# Substitutions in a nanobody against a Yersinia alsatica nickase/helicase protein

The target was a conjugal transfer nickase/helicase domain-containing protein from Yersinia alsatica, possibly a single domain of it.

Target sequence: MKRDRHYQQDNGNRKIYVSAEKSRTPITDGIGEHFWQWLLDGCHSGSLAMNTPESRIHFIAGFIFLHSPGIFYQYKSENPSKTIEKPILQKAFERLGRHRRDKGTLYCCYLYKEKAGEGQFKKMSGYLIVTTKLFNHGAIPQDNPLLVIKPNTMI

Starting nanobody (numbered sequentially, not by an antibody scheme): QVQLVESGGGLVQAGGSLRLSCTASGRSLSNYRMAWFRQAPGKEREFLATVYWSTGYTYYMDSVKGRFTISRDKGKNTVYLQMDSLKPEDTAVYYCTAAAVDDLNKKYWGQGTQVTVSS

Co-folded model of the target and the binder:
């Protein structure tokens, strides 16, 4: 039984947050961990906009949708002392293994202007993260009612 | 609307402690998260910590973990910031904020309370 190897993936779910407020030194662990910490800080401070037409972060159906490449460029602009190229940053994030892995690494969402399923929309590509990886149960923000996840369509 | 009034600021020696209070009024906080920010002269406003009202869940910036504690008292509609091991660089105006969980981008701000840490 290969249960140990595949089951250890649970460690990837909560590694940083199991240390609780007594954090493992996440800022010094590498650029991927720094990006993750930046998401956490921004989500809980409100400095990262969420659920607006301009946001790179949206909530839907128990997931957080992170718009790619927009979220990585936002990180770079807010952390200019981190002189890292976007593809390296994006790969470092993916190596954390905290996003949902289905066929492919990117999901497609439509963000409608006025009503889900009708009229004008923007196509967005990005990652789905189970919301509890960034928010405690009971503290989860409301869904973006204008966002619709599309099956297996690359943008 | 939510009105927020901070208190408890003042002058304190380095290494000392201070507890800030923020009393909320105007509506139920049941779907709110409460936070503390600070702004030192000539610097941008800095997020410190958040507590979610209904669950008590807390989140801290690394810069204050272990020194600052956010808490709330539902009976008094009050959020606290306990600040220990204070340093001169903690000198700032401290602001309490409230944001509804269902309106993620709108914050209510208090007027601020001055904390000055002398060396």
């Amino acid at each position: 039984m290969k249960r140990d190897r595949h089951y250890q993936q649970d460690n990837g779910n909560r590694k940083i947050y199991v240390s609780a407020e007594k954090s493992r030194t996440p800022i010094t662990d590498g650029i991927g961990e720094h990006f993750w910490q930046w998401l956490l800080d921004g989500c809980h401070s409100g400095s990262l906009a969420m659920n607006t037409p301009e946001s790179r972060i949206h909530f839907i159906a128990g997931f957080i949708f992170l718009h790619s490449p927009g979220i990585f460029y936002q990180y770079k602009s807010e952390n200019p002392s981190k002189t890292i190229e976007k593809p390296i940053l994006q790969k470092a994030f993916e190596r954390l293994g905290r996003h949902r892995r289905d066929k492919g690494t990117l999901y497609c969402c439509y963000l409608y202007k006025e009503k889900a399923g009708e009229g004008q929309f923007k196509k967005m590509s990005g990652y789905l993260i189970v919301t509890t990886k960034l928010f405690n149960h009971g503290a989860i923000p409301q869904d973006n009612p204008l966002l619709v996840i599309k099956p297996n369509t690359m943008i | 609307q939510v009105q927020l009034v901070e208190s408890g600021g003042g002058l304190v020696q380095a290494g000392g402690s201070l507890r800030l209070s923020c009393t909320a009024s105007g509506r139920s906080l049941s779907n709110y998260r409460m936070a503390w920010f600070r702004q030192a002269p000539g610097k941008e406003r800095e997020f410190l910590a958040t507590v979610y009202w209904s669950t008590g869940y807390t989140y801290y910036m690394d810069s204050v973990k272990g020194r600052f504690t956010i808490s709330r008292d539902k009976g008094k509609n009050t959020v606290y910031l306990q600040m220990d091991s204070l340093k001169p660089e903690d000198t700032a105006v401290y602001y309490c904020t409230a944001a509804a969980v269902d309106d993620l981008n709108k914050k209510y701000w208090g007027q601020g309370t001055q904390v000055t840490v002398s060396s």

All structures here were modeled, and every effect on binding is a prediction drawn from them rather than a measurement.

## 1. Tyr59Asn

Tyr59Asn, in the binder's CDR2, was expected to hurt binding greatly. In the starting design, Tyr59 hydrogen-bonded to target Gln37 and Asp41 and lay against Leu40, Asp41 and His44, all helical residues. With asparagine, the model could not place the nanobody reliably. Asparagine can form hydrogen bonds too, but it probably lacked the reach and broad ring needed to cover this patch. The starting design remained the incumbent.

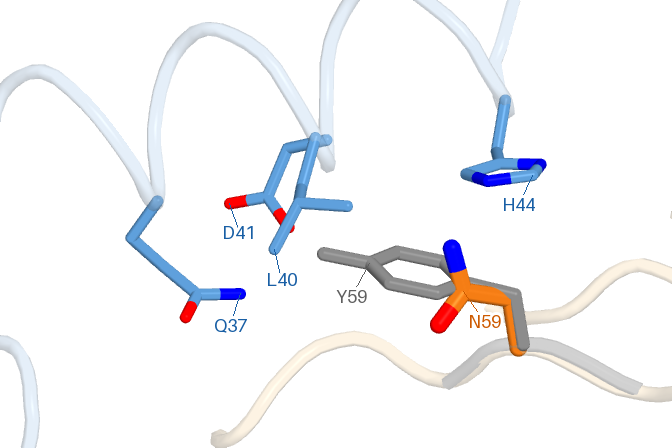
Tyr59Asn laid onto the earlier pose, with the old side chain in gray, the new one in orange, and target Gln37, Leu40, Asp41 and His44 in blue. The close-ups each come from a single predicted structure, whose polar contacts are dashed; the text goes by what most predictions agree on, which may be fewer bonds.

## 2. Arg33Leu and Tyr52Ser

Together, Arg33Leu in CDR1 and Tyr52Ser in CDR2 were expected to hurt badly. Arg33 had hydrogen-bonded to the backbone of target Cys43, which a leucine side chain cannot do. Tyr52 had hydrogen-bonded to target His44 and rested against it and Ala139. The variant had no dependable pose, so the damage could not be traced to either position, and it was dropped.

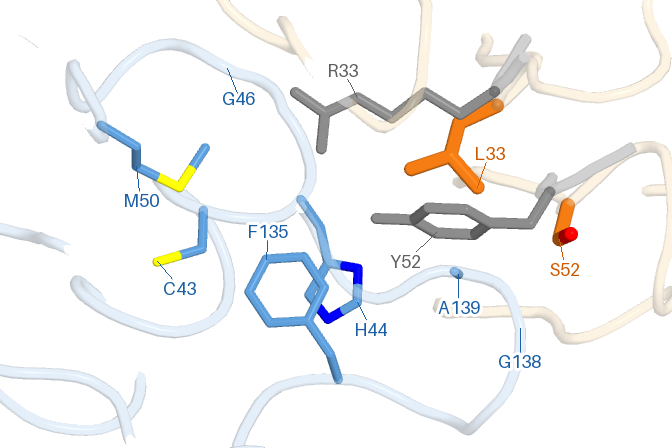
Tyr52Ser and Arg33Leu near target Cys43, His44, Gly138 and Ala139.

## 3. Tyr52Ile, Ser54Asn and Asn105Phe

A variant combining Tyr52Ile and Ser54Asn in CDR2 with Asn105Phe in CDR3 was expected to hurt considerably. Isoleucine could not supply the hydrogen bond from Tyr52 to target His44. Ser54 had made no consistent contact, and Asn105 had only grazed target Ala49 and Thr52. Position 52 had the most contact to lose, but with no reliable complex to inspect, its share of the blame was uncertain. The incumbent stood.

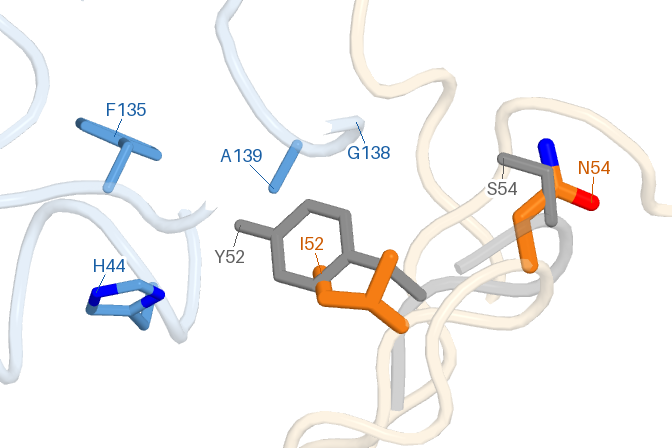
Tyr52Ile and Ser54Asn beside target His44, Phe135, Gly138 and Ala139.

## 4. Tyr57Leu, Tyr59Trp and Lys107Arg

Tyr57Leu and Tyr59Trp in CDR2, with Lys107Arg in CDR3, were expected to hurt severely, and the variant was discarded. Tyr57 had leaned on target Asn136, and Lys107 had hydrogen-bonded to the backbone of target Ser45. No convincing binding mode emerged. Tryptophan kept position 59 aromatic, but its greater bulk and missing hydroxyl may have suited Gln37 and Asp41 poorly. The other substitutions could also have contributed.

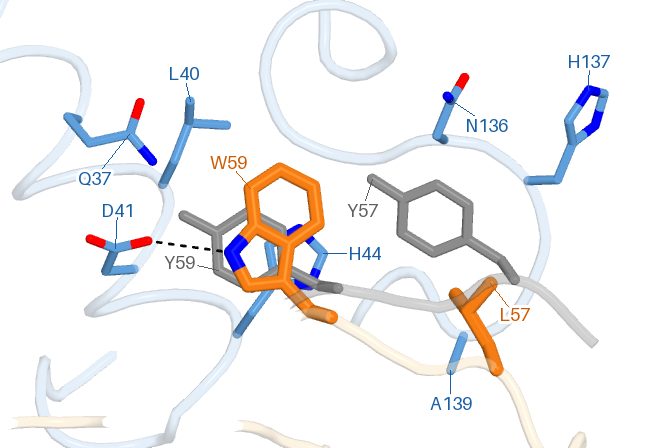
Tyr59Trp and Tyr57Leu near target Gln37, Leu40, Asp41, His44 and Asn136.

## 5. Tyr52Pro and Tyr57Phe

Tyr52Pro with Tyr57Phe was expected to leave binding about the same. Pro52 still touched target Ala139 but gave up the tyrosine's hydrogen bond and packing with His44, while Phe57 met target His137 instead of Asn136. Elsewhere in the binder, Val101 gained contact with Ala139, and Thr50 lost its hydrogen bond to the His44 backbone.

The new packing may have offset those losses. Tyr52 was evidently replaceable in this combination, but the variant did not displace the incumbent.

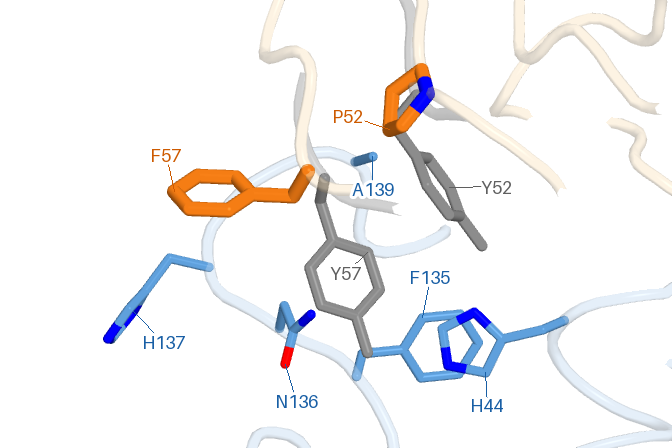
Tyr52Pro and Tyr57Phe with target His44, Asn136, His137 and Ala139.

## 6. Tyr59Ile

On its own, Tyr59Ile was expected to hurt by a wide margin. The predicted pose became unreliable, as it had with asparagine. Isoleucine offers a hydrophobic surface that might suit target Leu40, but no polar group for Gln37 or Asp41. The two single substitutions suggested that this site needed length, a flat ring and a polar tip in the same side chain. Tyr59 was retained.

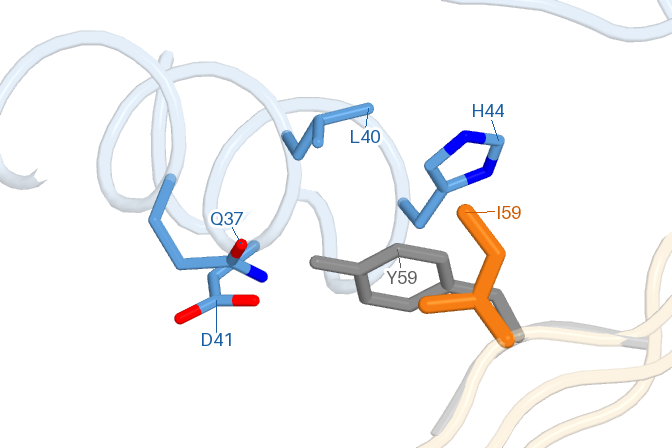
Tyr59Ile laid onto the earlier pose, next to target Gln37, Leu40, Asp41 and His44.

## 7. Thr55Ser and Val101Lys

Thr55Ser in CDR2, paired with Val101Lys in CDR3, was expected to help greatly. Thr55 had simply rested on target Gly138, whereas Ser55 kept that contact and also hydrogen-bonded to the glycine's backbone. Val101 had only brushed target Ile140 and Pro141, but the longer Lys101 reached the Gly138 backbone and hydrogen-bonded there as well.

Glycine has no side chain to shield its backbone, which plausibly made this loop a good partner for polar groups. Neither substitution was tested alone, so the credit belonged to the pair. Both were carried into the new incumbent.

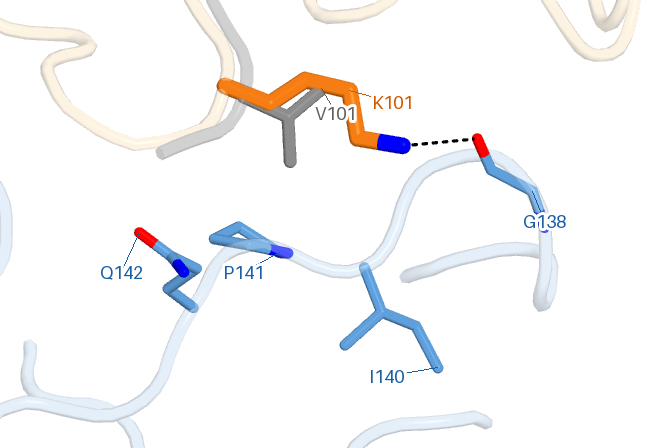
Val101Lys beside target Gly138, Ile140, Pro141 and Gln142.

## 8. Asp102Asn

The CDR3 substitution Asp102Asn was expected to help. Both the old and the new side chain sat against target Gln142, so the contacts did not explain the gain. Asparagine keeps roughly the shape of aspartate while removing its charge, and a neutral amide may have been easier to bury beside a glutamine. This variant became the incumbent.

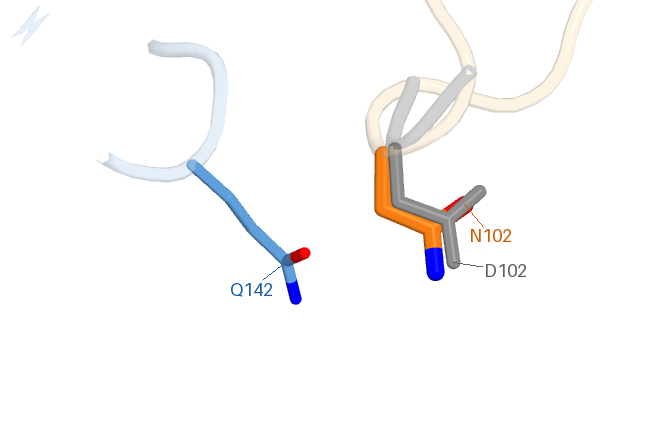
Asp102Asn next to target Gln142.

## 9. Tyr57Arg, Asn102Val and Asn105Phe

Combining Tyr57Arg, Asn102Val and Asn105Phe was expected to hurt heavily. In the incumbent, Tyr57 lay against target Asn136 and Ala139, and Asn102 against Gln142. Asn105 by then touched target Ala49 and hydrogen-bonded to the Met50 backbone.

The variant could not be positioned with confidence and was set aside. Exchanging CDR3 amides for nonpolar groups may have been costly, as may the new charge at position 57, but these effects could not be separated.

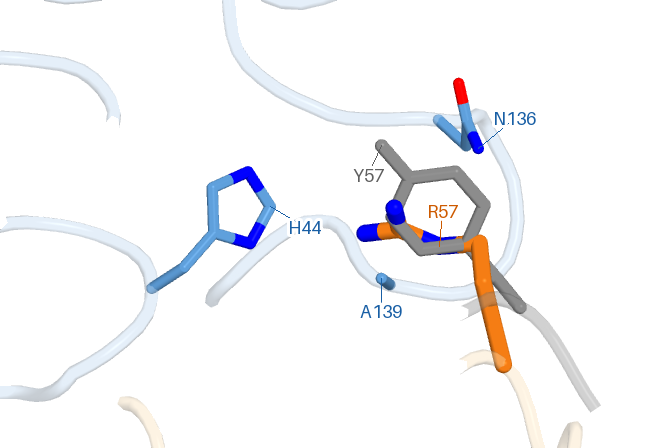
Tyr57Arg near target His44, Asn136 and Ala139.

## 10. Tyr52Ser, Tyr57Phe and Leu104Trp

Tyr52Ser and Tyr57Phe, joined by Leu104Trp in CDR3, were expected to hurt substantially. Ser52 hydrogen-bonded to the backbone of target Gly138 but lost the tyrosine's contacts with His44 and Ala139. Phe57 kept Asn136 and traded Ala139 for His44. Trp104 preserved the leucine's packing on target Met50 and Pro141 and added Phe135. Binder Arg33 switched its hydrogen bond from the Cys43 backbone to His44.

The new contacts did not amount to a better design, and the incumbent stayed. Serine may have left a gap at position 52, or the bulky tryptophan may have shifted the fit.

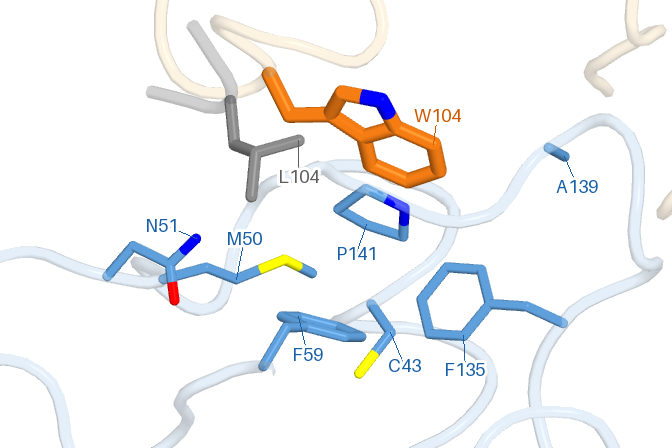
Leu104Trp among target Cys43, Met50, Phe135, Ala139 and Pro141.

## 11. Tyr59Val and Leu104Ile

The pairing of Tyr59Val and Leu104Ile was expected to hurt a great deal. Val59 touched only target His44, losing the hydrogen bonds to Gln37 and Asp41 and the packing on Leu40 and Asp41. Ile104 held on to target Met50 but not Pro141, and binder Ser55 no longer rested on Gly138.

Binder Phe37, Phe47 and Thr50 picked up packing on target Ser45, Asp41 and His44, respectively, without making up the difference. Given the earlier single substitutions, losing Tyr59 was the likeliest cause. Neither change was kept.

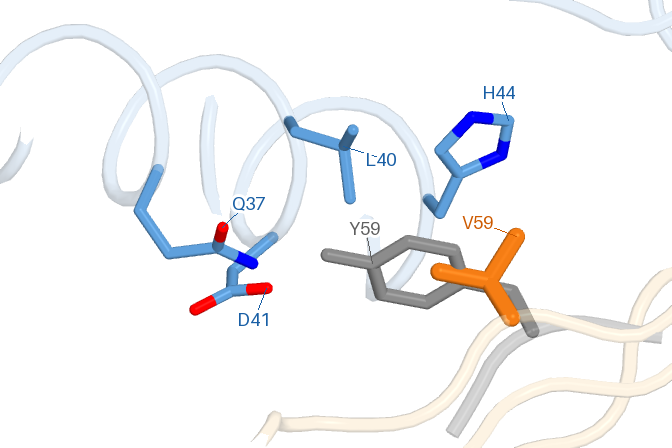
Tyr59Val facing target Gln37, Leu40, Asp41 and His44.

## 12. Tyr52Leu, Tyr59Leu and Lys101Leu

Introducing Tyr52Leu, Tyr59Leu and Lys101Leu at once was expected to hurt sharply. Each removed a side chain that had hydrogen-bonded to the target: Tyr52 to His44, Tyr59 to Gln37 and Asp41, and Lys101 to the Gly138 backbone. Leucine could replace none of these bonds, and the model found no trustworthy arrangement. The change at position 59 might have been enough by itself. The incumbent was unchanged.

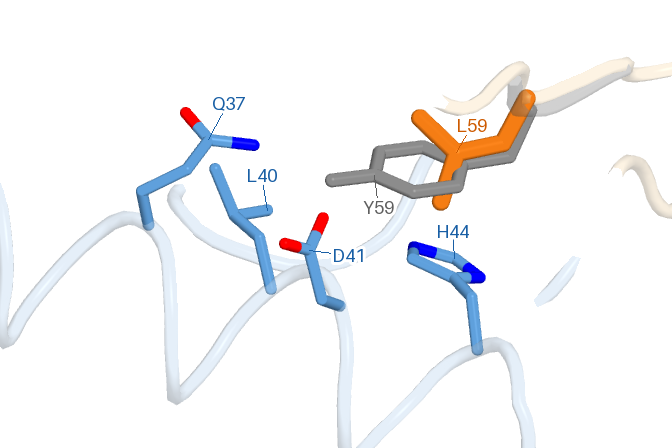
Tyr59Leu laid onto the earlier pose, beside target Gln37, Leu40, Asp41 and His44.

## 13. Tyr57Ser

Tyr57Ser was expected to make little difference. The tyrosine had lain against target Asn136 and Ala139, while serine only skimmed Asn136. Since the ring could go at no clear cost, its packing probably contributed little, in contrast to that of nearby Tyr59. With no gain from the change, the incumbent kept Tyr57.

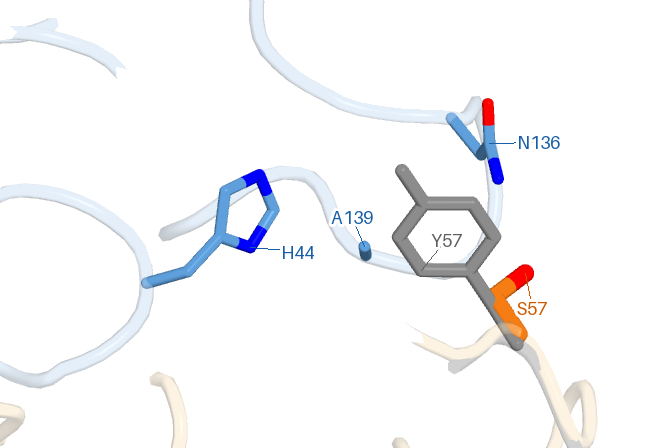
Tyr57Ser with target His44, Asn136 and Ala139.

## 14. Ser55Ala and Tyr59Phe

Ser55Ala plus Tyr59Phe was expected to hurt greatly, and neither was adopted. Each removed just a hydroxyl, yet no reliable pose remained. Ser55 had sat against target Gly138, and Phe59 kept the ring but could not hydrogen-bond to Gln37 or Asp41. This suggested that the tyrosine's hydroxyl mattered, although the change at position 55 left room for doubt.

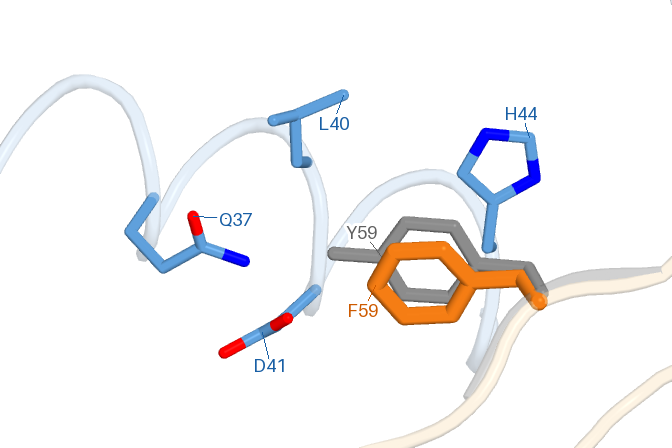
Tyr59Phe laid onto the earlier pose, near target Gln37, Leu40, Asp41 and His44.

## 15. Arg33Lys, Ala99Ile and Leu104Pro

Arg33Lys in CDR1, with Ala99Ile and Leu104Pro in CDR3, was expected to help. Lys33 preserved the hydrogen bond to the backbone of target Cys43. Ile99 lightly touched target Ser45 and Gly46, where alanine had made no consistent contact. Pro104 stayed on target Met50 and exchanged Pro141 for Gly46. Binder Lys107 moved its hydrogen bond from the backbone of Ser45 to that of Gly46, and Lys101 lost its bond to Gly138.

CDR3 appeared to settle around Gly46, perhaps stiffened by the proline, though no single substitution could be credited. All three were carried forward.

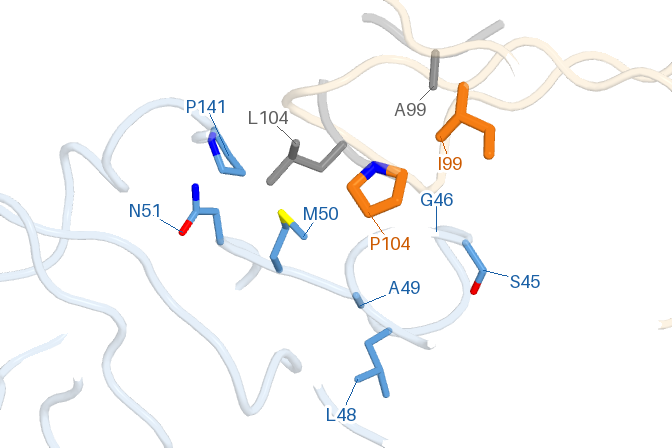
Leu104Pro and Ala99Ile near target Ser45, Gly46, Met50 and Pro141.

## The final design and what the target favored

The best design overall was variant 15, carrying Arg33Lys, Thr55Ser, Ala99Ile, Val101Lys, Asp102Asn and Leu104Pro. It had a confidently modeled interface and was predicted to bind far better than the starting nanobody.

Final sequence: QVQLVESGGGLVQAGGSLRLSCTASGRSLSNYKMAWFRQAPGKEREFLATVYWSSGYTYYMDSVKGRFTISRDKGKNTVYLQMDSLKPEDTAVYYCTAIAKNDPNKKYWGQGTQVTVSS

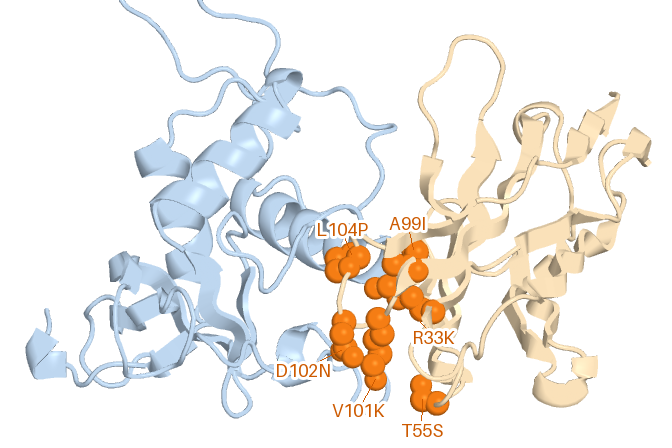
The final complex, with the target in pale blue, the binder in pale orange, and side chains that differ from the start as orange spheres.

Above all, the predictions favored tyrosine at binder position 59, with its ring against target Leu40, Asp41 and His44 and its hydroxyl available to Gln37 and Asp41. Binder Thr50 and Tyr52 added hydrogen bonds at His44, while framework Phe47 and Met61 covered Ser45 and Asp41.

Elsewhere they favored polar side chains that reached the target's backbone: Lys33 at Cys43, Ser55 at Gly138 and Lys107 at Gly46. Neutral Asn102 was preferred to aspartate and, in the final model, hydrogen-bonded to both the backbone and side chain of Gln142. A compact nonpolar residue at position 104 suited Gly46 and Met50. Lys101 and Ile99 arrived in favorable combinations, but their own contributions were unresolved, and position 57 tolerated serine.

The predictions argued most strongly against replacing Tyr59, since every variant that did so fared far worse. Replacing Tyr52 was risky, with only the proline-containing variant holding level. Variants that put bulky aromatics at positions 104 or 105, or swapped hydrogen-bonding side chains for leucine, also did poorly, though always alongside other changes.